Mutations in a nanobody directed at an ABM domain-containing protein

The target was an ABM domain-containing protein with the sequence: MSQSLESKTGTDGPVTVIKRYTVPADEADYFVEVYQENARIMSTQPGFLRSRLHRPLADAPEVRFVHIAEWTSGTALDKATGNPEWHASLQRMFDDPGLHITSEPASYRVVVELRPS

The starting binder was a nanobody with the sequence: EVQLLESGGGEVQPGGSLRLSCAASGFTVSDAHMSWYRQAPGKQREWVSVIQRDGETYYAESVKGRFTISRDNAKNTLYLQMSSLRAEDTAVYYCAKFPSVFSPARKFYWGQGTLVTVKP

Predicted structure:
């Protein structure tokens, strides 16, 4: 499994992307609108399985959203991140004067999974 | 450390051609999605073209058929061949490296830009 982790390979197993966004509370609703277009683009890409944007239950002056997305493989995810519409959508988010967000994306493999017995 | 150095900008007449170069160091260009962006005075930076890690290329509609992105892996250099240039192509052009999904979260890396002026 791990012999060619830095190479392009179709043998990679499923990966999970976790992105943490920090968004001023007065921009949070607008961020969700902008996020939906970016997420829609990814949802059309081969290998996309699911994504969810999570909002904290507690109120705070900065809302710390968590995006969790599942992909069939790291290769599929990597291909999707080269999509030109997605690049354009990211550029609009970073350049939008109405948004003052930070994000911290990371990719993971599942190493332990439990299901109801 | 990642560095991107653009060159090849200059003044050109409408209908003319230019080739922009982006010399990269600190990584191998074929291991990344590599892009060109541009920013005209008073406008937002906009995406122009991408060459994906697997070599596939894509273009913004406004430049499709006129611009060609390529790379030379031996020289570790990204190129943008521009032809049929128009006044609206006047901008500072930036080379960019997109972060890998297989590494810790990172920003885009940008070059310092090279100015292309298409005379009216």
């Amino acid at each position: 499994m791990s012999q060619s982790l830095e190479s392009k390979t179709g043998t990679d197993g499923p990966v999970t992307v976790i992105k943490r966004y920090t968004v001023p509370a007065d921009e949070a609703d607008y961020f969700v609108e902008v996020y939906q277009e970016n997420a829609r683009i990814m949802s059309t890409q081969p290998g996309f399985l699911r994504s969810r944007l999570h909002r904290p239950l507690a109120d705070a002056p900065e809302v710390r959203f968590v995006h969790i997305a599942e992909w069939t493989s790291g290769t599929a995810l990597d291909k999707a991140t080269g999509n030109p519409e997605w690049h354009a959508s990211l550029q609009r988010m970073f350049d939008d004067p109405g948004l003052h967000i930070t994000s911290e994306p990371a990719s993971y493999r599942v190493v332990v999974e439990l299901r109801p017995s | 450390e990642v560095q991107l150095l653009e060159s090849g900008g200059g003044e050109v007449q409408p209908g003319g051609s230019l080739r922009l170069s982006c010399a990269a160091s600190g990584f191998t260009v074929s291991d990344a999605h590599m892009s060109w962006y541009r920013q005209a005075p008073g406008k937002q930076r906009e995406w122009v073209s991408v060459i994906q890690r697997d070599g596939e290329t894509y273009y913004a509609e406004s430049v499709k058929g006129r611009f060609t992105i390529s790379r030379d892996n031996a020289k570790n250099t990204l190129y943008l061949q521009m032809s049929s240039l128009r006044a609206e192509d006047t901008a500072v052009y930036y080379c960019a490296k997109f972060p890998s999904v297989f590494s810790p979260a990172r920003k885009f890396y940008w070059g310092q830009g090279t100015l292309v002026t298409v005379k009216p």

All structures were modeled, and the effects on binding were estimated from them without experimental testing.

In the presence of H33F, in CDR1 (numbered sequentially along the chain), predicted binding appeared diminished. The binder's His33 had lain against target Asp78, Thr81 and Gly82, hydrogen bonding to Thr81 and the Asp78 backbone. The candidate could not be placed reliably on the target, possibly because a phenyl ring cannot supply those hydrogen bonds.

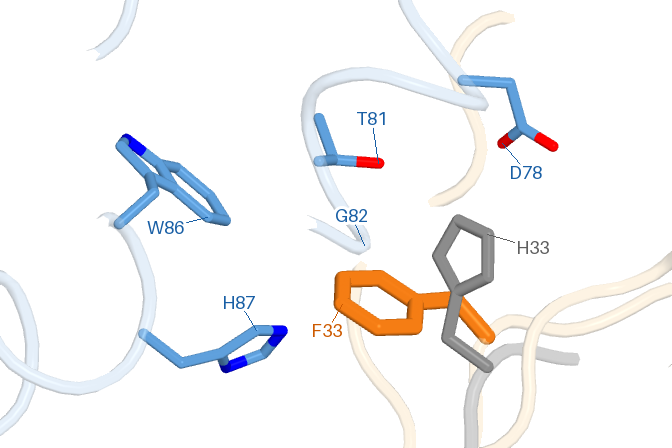
H33F is shown near target Asp78, Thr81 and Gly82, with the old side chain gray, the new one orange and target residues blue. Here and below, any dashes link polar atoms that lie close in one sampled model; only those that persist from model to model count as bonds in the text.

Were the binder to take on R53M and Y58F in CDR2, the expected result would be a loss of binding. Arg53 had formed a salt bridge with target Asp78, and Tyr58 had rested on target Pro84. No dependable complex emerged. Removal of the positive charge was a plausible cause, although the two mutations were not separated.

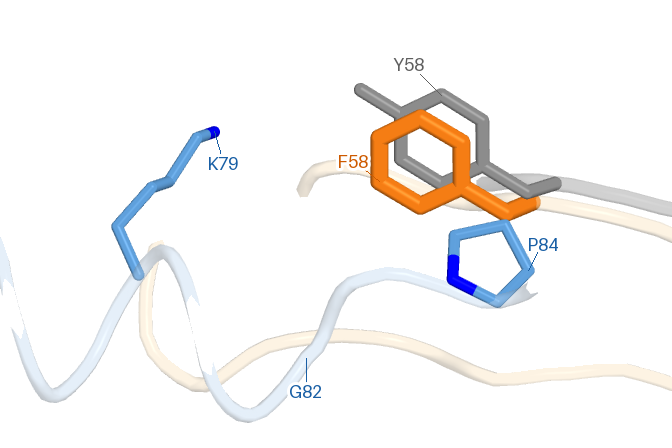
Y58F is shown with target Lys79, Gly82 and Pro84.

Here R53Y, together with F102R in CDR3, lowered predicted binding sharply. Tyrosine could not reproduce the salt bridge from Arg53 to target Asp78, and arginine put a charge where Phe102 had contacted target Gly74 and Asp78. The binding mode was uncertain, as was each mutation's share of the loss.

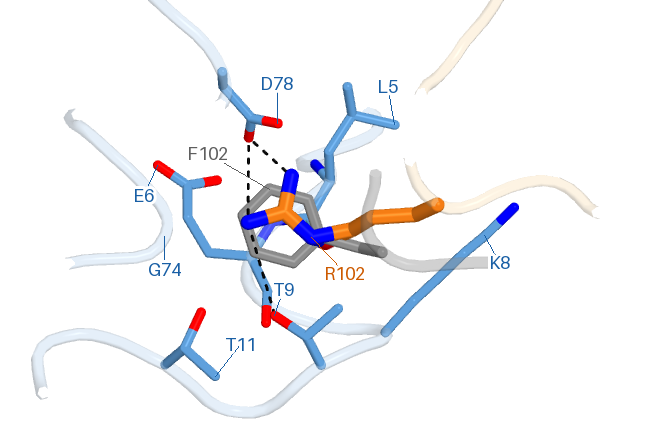
F102R is shown among target residues including Thr9, Gly74 and Asp78.

In the presence of Y58R and R106M, modeled binding appeared enhanced, and this candidate became the parent. Arg58 lay against target Pro84, as tyrosine had. In CDR3, Arg106 had lacked a stable contact, whereas Met106 reached Pro105 and Ala106 on a target strand, and the binder's Phe108 gained contact with target His87. A flexible, nonpolar side chain probably suited that strand patch better than a charged one, but the gain could be assigned only to the pair.

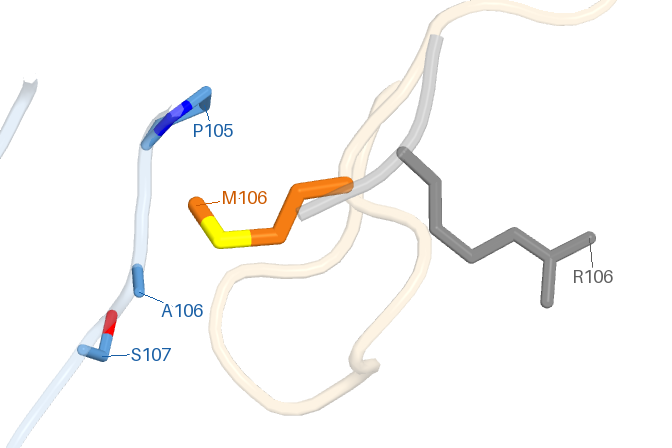
R106M is shown beside target Pro105, Ala106 and Ser107.

Were this parent to take on H33Y, the predicted result would be a large loss of binding. His33 had hydrogen bonded to the backbone of target Asp78 and sat against Gly82, and the tyrosine variant found no convincing placement. So close an approach to the target helix may have left too little room for a larger ring, even one bearing a hydroxyl.

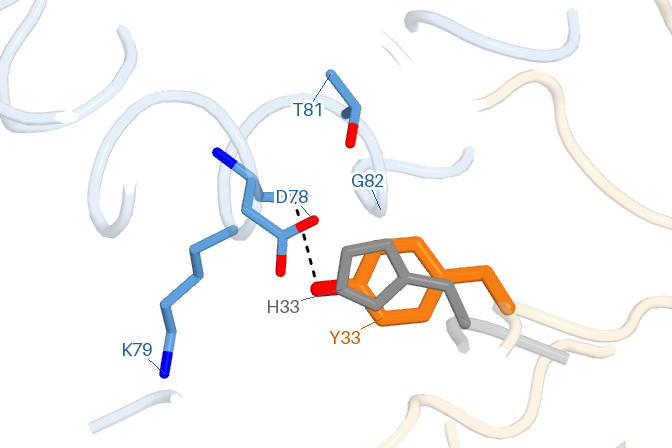
H33Y is shown with target Asp78, Lys79, Thr81 and Gly82.

Here V101N and M106T in CDR3 kept computed binding about steady, and the parent was retained. Asn101 preserved a backbone hydrogen bond to target Ser107 but gave up valine's packing against Leu77 and Thr81. Thr106 contacted target Ser103 and Pro105 instead of Pro105 and Ala106, and the binder's Phe108 left target His87. These loop positions seemed to tolerate polar residues, though the contacts did not explain why the lost packing cost so little.

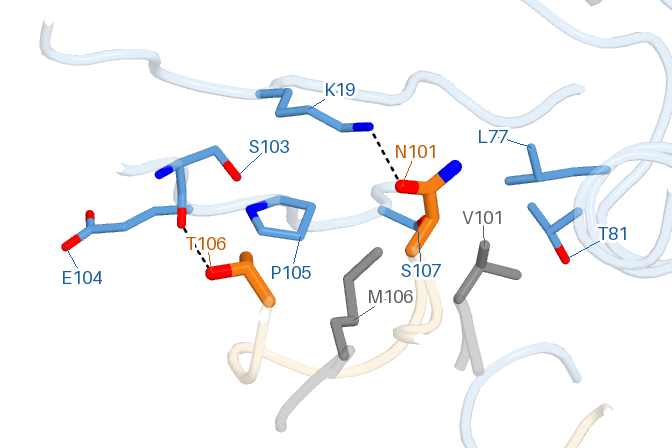
V101N and M106T are shown with target Leu77, Thr81, Ser103, Pro105 and Ser107.

In the presence of Q52R and R58Y in CDR2, predicted binding appeared greatly diminished. Gln52 had hydrogen bonded to target Lys79 and the Gly82 backbone, while Arg58 had touched Pro84. The new complex was too uncertain to interpret. Because tyrosine at position 58 had been accommodated in the starting binder, suspicion fell mainly on Arg52, which would bring a longer, positive side chain toward target Lys79.

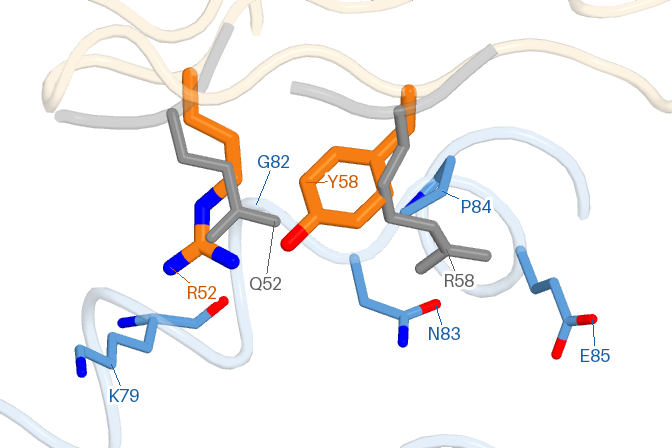
Q52R and R58Y are shown near target Lys79, Gly82 and Pro84.

Were the binder to take on H33R, a severe loss of binding would be expected. No reliable arrangement replaced the fit of His33 against target Asp78 and Gly82. Arginine can donate hydrogen bonds and complement an aspartate, so the result suggested that histidine's compact shape mattered as well as its polarity.

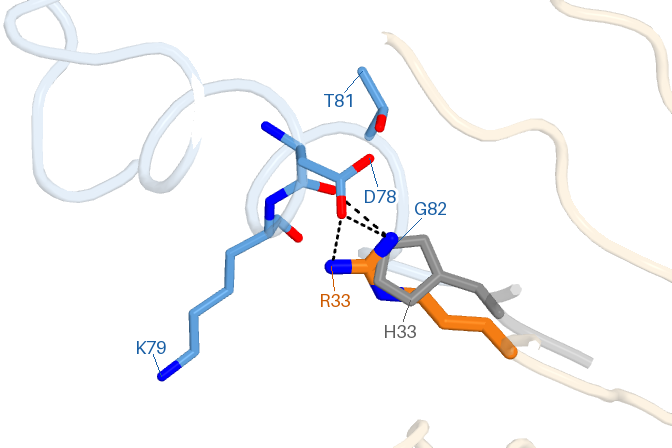
H33R is shown beside target Asp78, Lys79, Thr81 and Gly82.

Here H33R combined with F108T lowered modeled binding steeply. Besides removing the histidine from the target helix, this candidate shortened the CDR3 side chain that had covered target His87 and Leu90, and its placement was unresolved. Since H33R alone had caused a large predicted loss, little could be concluded about Thr108.

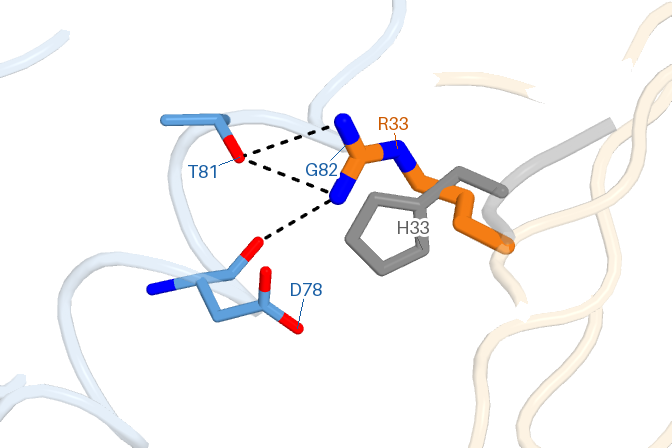
H33R is shown with target Asp78, Thr81 and Gly82.

In the presence of D54Y in CDR2 and F98S in CDR3, computed binding appeared diminished. Tyr54 lay against target Lys79 without the salt bridge that Asp54 had made. Ser98 hydrogen bonded to target His87 and stayed in contact with it, but lacked phenylalanine's contact with Gly82. The binder's Gln52 also disengaged from target Lys79, and His33 stopped packing against target Asp78. The new hydrogen bond apparently did not offset these losses.

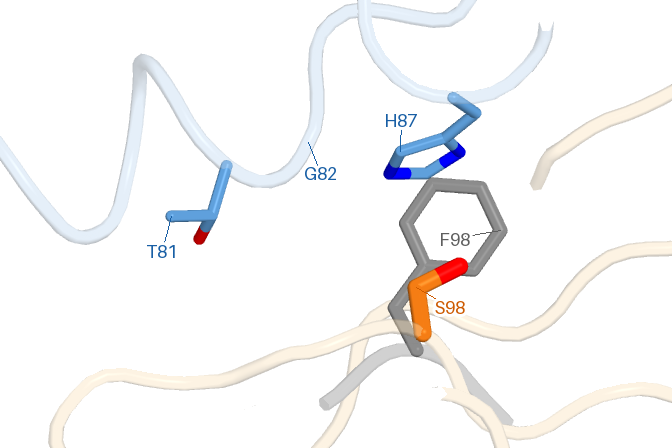
F98S is shown near target Thr81, Gly82 and His87.

Were the binder to take on R58L and F102Q, the predicted result would be essentially no change in binding, so neither was carried forward. Leu58 rested on target Pro84 as arginine had, suggesting that this contact did not need a charge. Gln102 held none of phenylalanine's contacts with target Thr9, Gly74 and Asp78, and the binder's Val101 lost its backbone hydrogen bond to target Ser107. Those interactions were perhaps dispensable, unless Leu58 compensated for them.

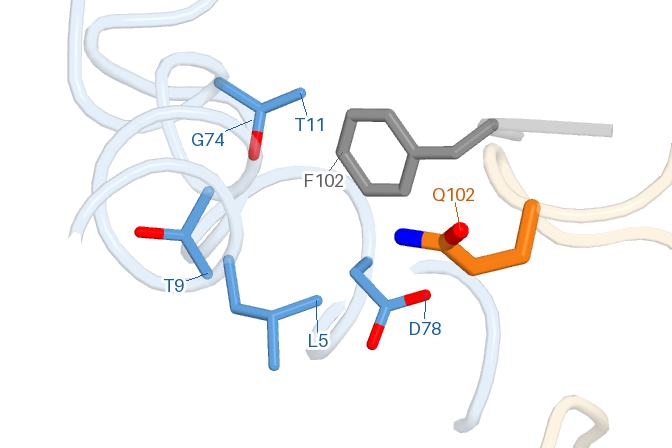
F102Q is shown among target residues including Thr9, Gly74 and Asp78.

Here R53K and E56S in CDR2 lowered predicted binding. Lys53 maintained arginine's packing and salt bridge with target Asp78, whereas Ser56 only grazed target Lys79, with which Glu56 had formed a salt bridge. The missing acidic partner for Lys79 was the likelier cause.

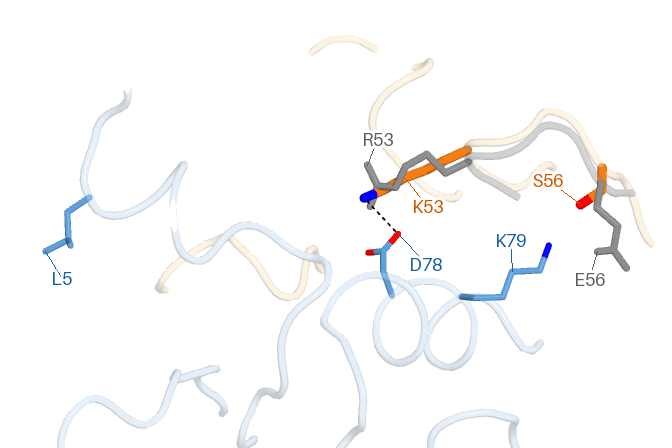
R53K and E56S are shown with target Leu5, Asp78 and Lys79.

In the presence of D54Y and F102L, modeled binding appeared reduced. Tyr54 again replaced a salt bridge to target Lys79 with simple packing, and the binder's Gln52 and Glu56 lost their polar links to that lysine. Leu102 touched target Thr11 in place of Thr9, Gly74 and Asp78. Both candidates containing D54Y thus pointed to the network around Lys79, although neither isolated the mutation.

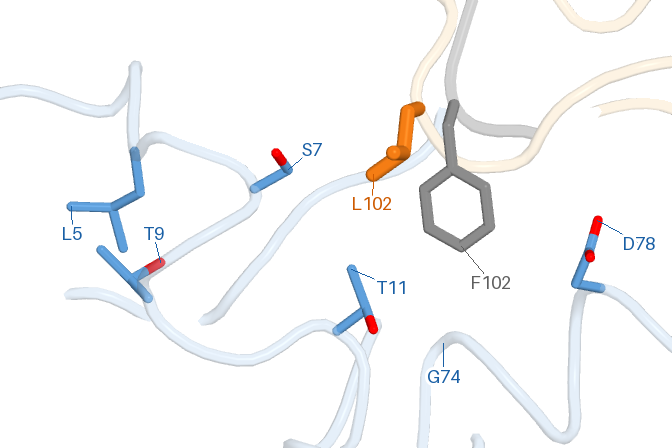
F102L is shown near target Thr9, Thr11, Gly74 and Asp78.

Were the binder to take on S35D in CDR1 and P99M in CDR3, the expected result would be an improvement in binding, and this candidate became the parent. Ser35 had made no lasting contact, but Asp35 met target His87 and hydrogen bonded to it. Met99 had no steady partner, where proline had merely brushed target Thr81. Elsewhere, the binder's His33 gained contact with target His87, framework Tyr37 hydrogen bonded to that residue's backbone, and framework Arg45 formed a salt bridge with target Asp95, while the binder's Gln52 ceased packing against Lys79. A carboxylate is a good acceptor for a histidine ring NH and offered the more direct explanation, though replacing proline may also have let CDR3 settle differently.

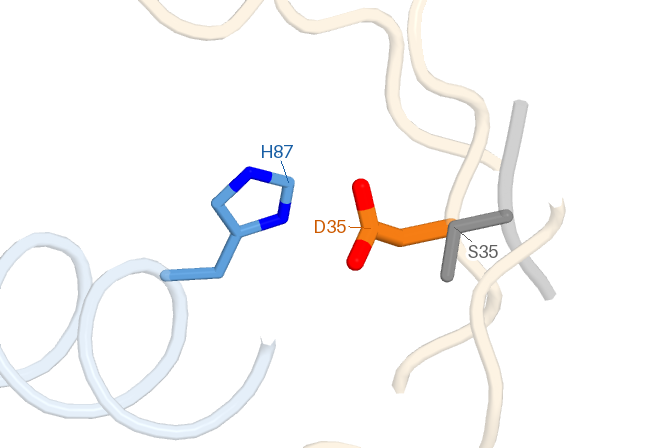
S35D is shown beside target His87.

Here Q52R and F102L lowered predicted binding far below that of the new parent. Gln52 had hydrogen bonded to target Lys79 and the Gly82 backbone, and Phe102 had contacted target Asp78. No trustworthy complex was obtained. This second large loss involving Q52R was consistent with crowding or charge repulsion near Lys79, although a contribution from Leu102 could not be excluded.

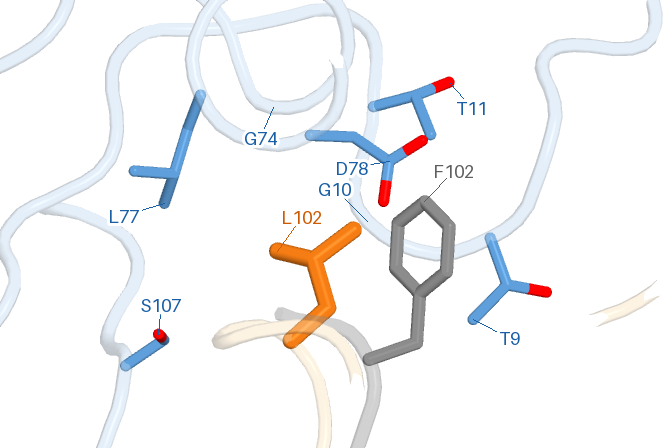
F102L is shown with target Thr9, Leu77, Asp78 and Ser107.

In the presence of D35T and R53Y, computed binding appeared strongly diminished. The pair removed both the carboxylate that had engaged target His87 and the positive charge that had paired with target Asp78. Either loss could have mattered, and the poorly defined complex did not distinguish them.

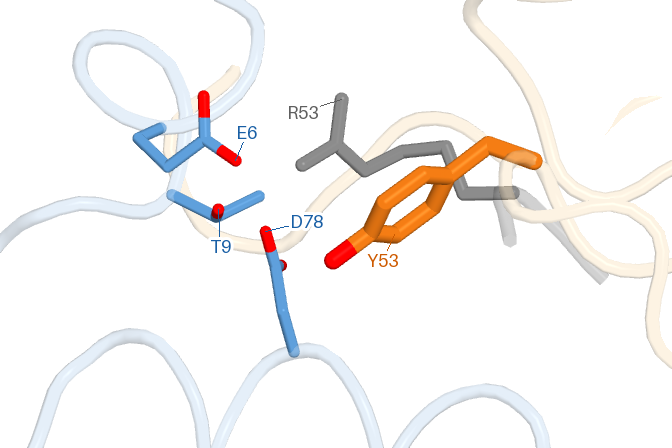
R53Y is shown near target Glu6, Thr9 and Asp78.

Were the binder to take on F98L, the predicted result would be improved binding, and the mutation was carried into the parent. Phe98 had contacted target Thr81, Trp86, His87 and Leu90, whereas Leu98 kept to Trp86 and Leu90. The binder's Phe102 now reached target Ser107, and its Met106 reached target Lys19. The smaller side chain may have preserved the useful hydrophobic contact while letting the rest of CDR3 sit closer to the target strands.

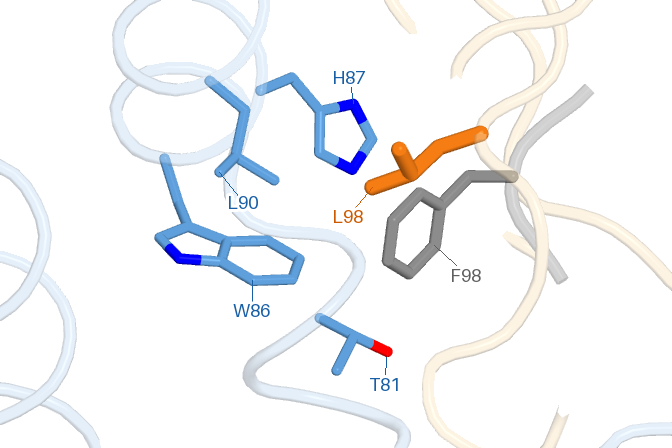
F98L is shown with target Thr81, Trp86, His87 and Leu90.

Here H33Y and L98M lowered modeled binding sharply. His33 had hydrogen bonded to target Thr81 and the backbones of Asp78 and Gly82, and Leu98 had lain against target Trp86 and Leu90. The candidate had no well-defined position on the target. The earlier result for H33Y alone made tyrosine the probable cause and left the effect of Met98 unknown.

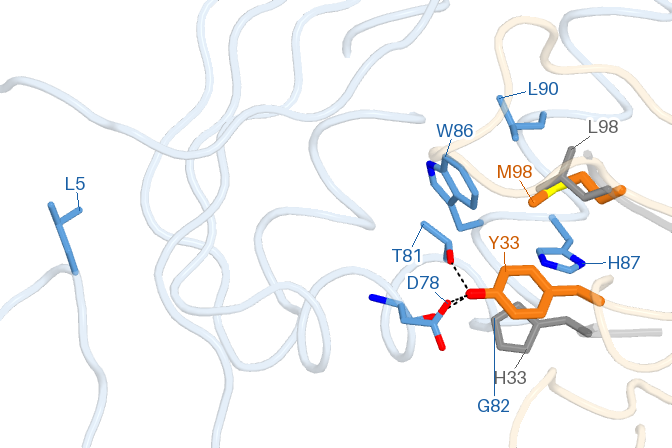
H33Y and L98M are shown with target Asp78, Thr81, Gly82, Trp86 and Leu90.

In the presence of R53K and S103G, predicted binding appeared largely unaffected, and the parent was retained. Lys53 kept the salt bridge to target Asp78 but lacked arginine's interactions with Ser4, Leu5 and Glu6, and the binder's Phe102 also left target Leu5. In CDR3, Gly103 only skimmed target Pro105, as serine had. A positive charge facing Asp78 therefore seemed to be the main requirement at position 53.

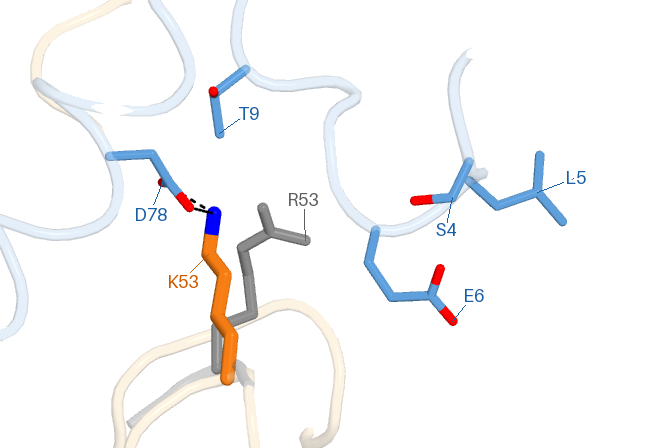
R53K is shown near target Ser4, Leu5, Glu6 and Asp78.

The best design carried S35D, Y58R, F98L, P99M and R106M. It was predicted to bind far better than the starting nanobody, and its interface was modeled with moderate confidence.

Its sequence was: EVQLLESGGGEVQPGGSLRLSCAASGFTVSDAHMDWYRQAPGKQREWVSVIQRDGETRYAESVKGRFTISRDNAKNTLYLQMSSLRAEDTAVYYCAKLMSVFSPAMKFYWGQGTLVTVKP

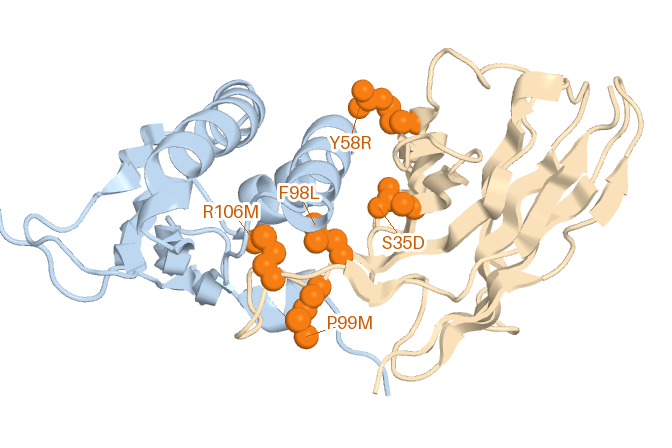
The whole final complex is shown with the target pale blue, the binder pale orange and the side chains that differ from the start as orange spheres.

Overall, the predictions favored a binder that matched the polar chemistry of the target helix from Asp78 to Gly82. The clearest preference was for a compact, hydrogen-bonding histidine at binder position 33. Paired mutations further supported arginine or lysine at position 53 opposite target Asp78, and glutamine at 52 with acidic residues at 54 and 56 around target Lys79.

On the neighboring helical surface, the models favored leucine over phenylalanine at binder position 98, against target Trp86 and Leu90. Aspartate at 35 facing target His87 and methionine at 106 near target Pro105 were also favored, each as part of a pair. Positions 58, 101, 102, 103 and 106 accepted some alternatives with little predicted change in the combinations tried. The changes to avoid, according to the predictions, were larger residues at position 33 and, less certainly, arginine at 52, an uncharged residue at 53, and removal of the negative charge at 54 or 56.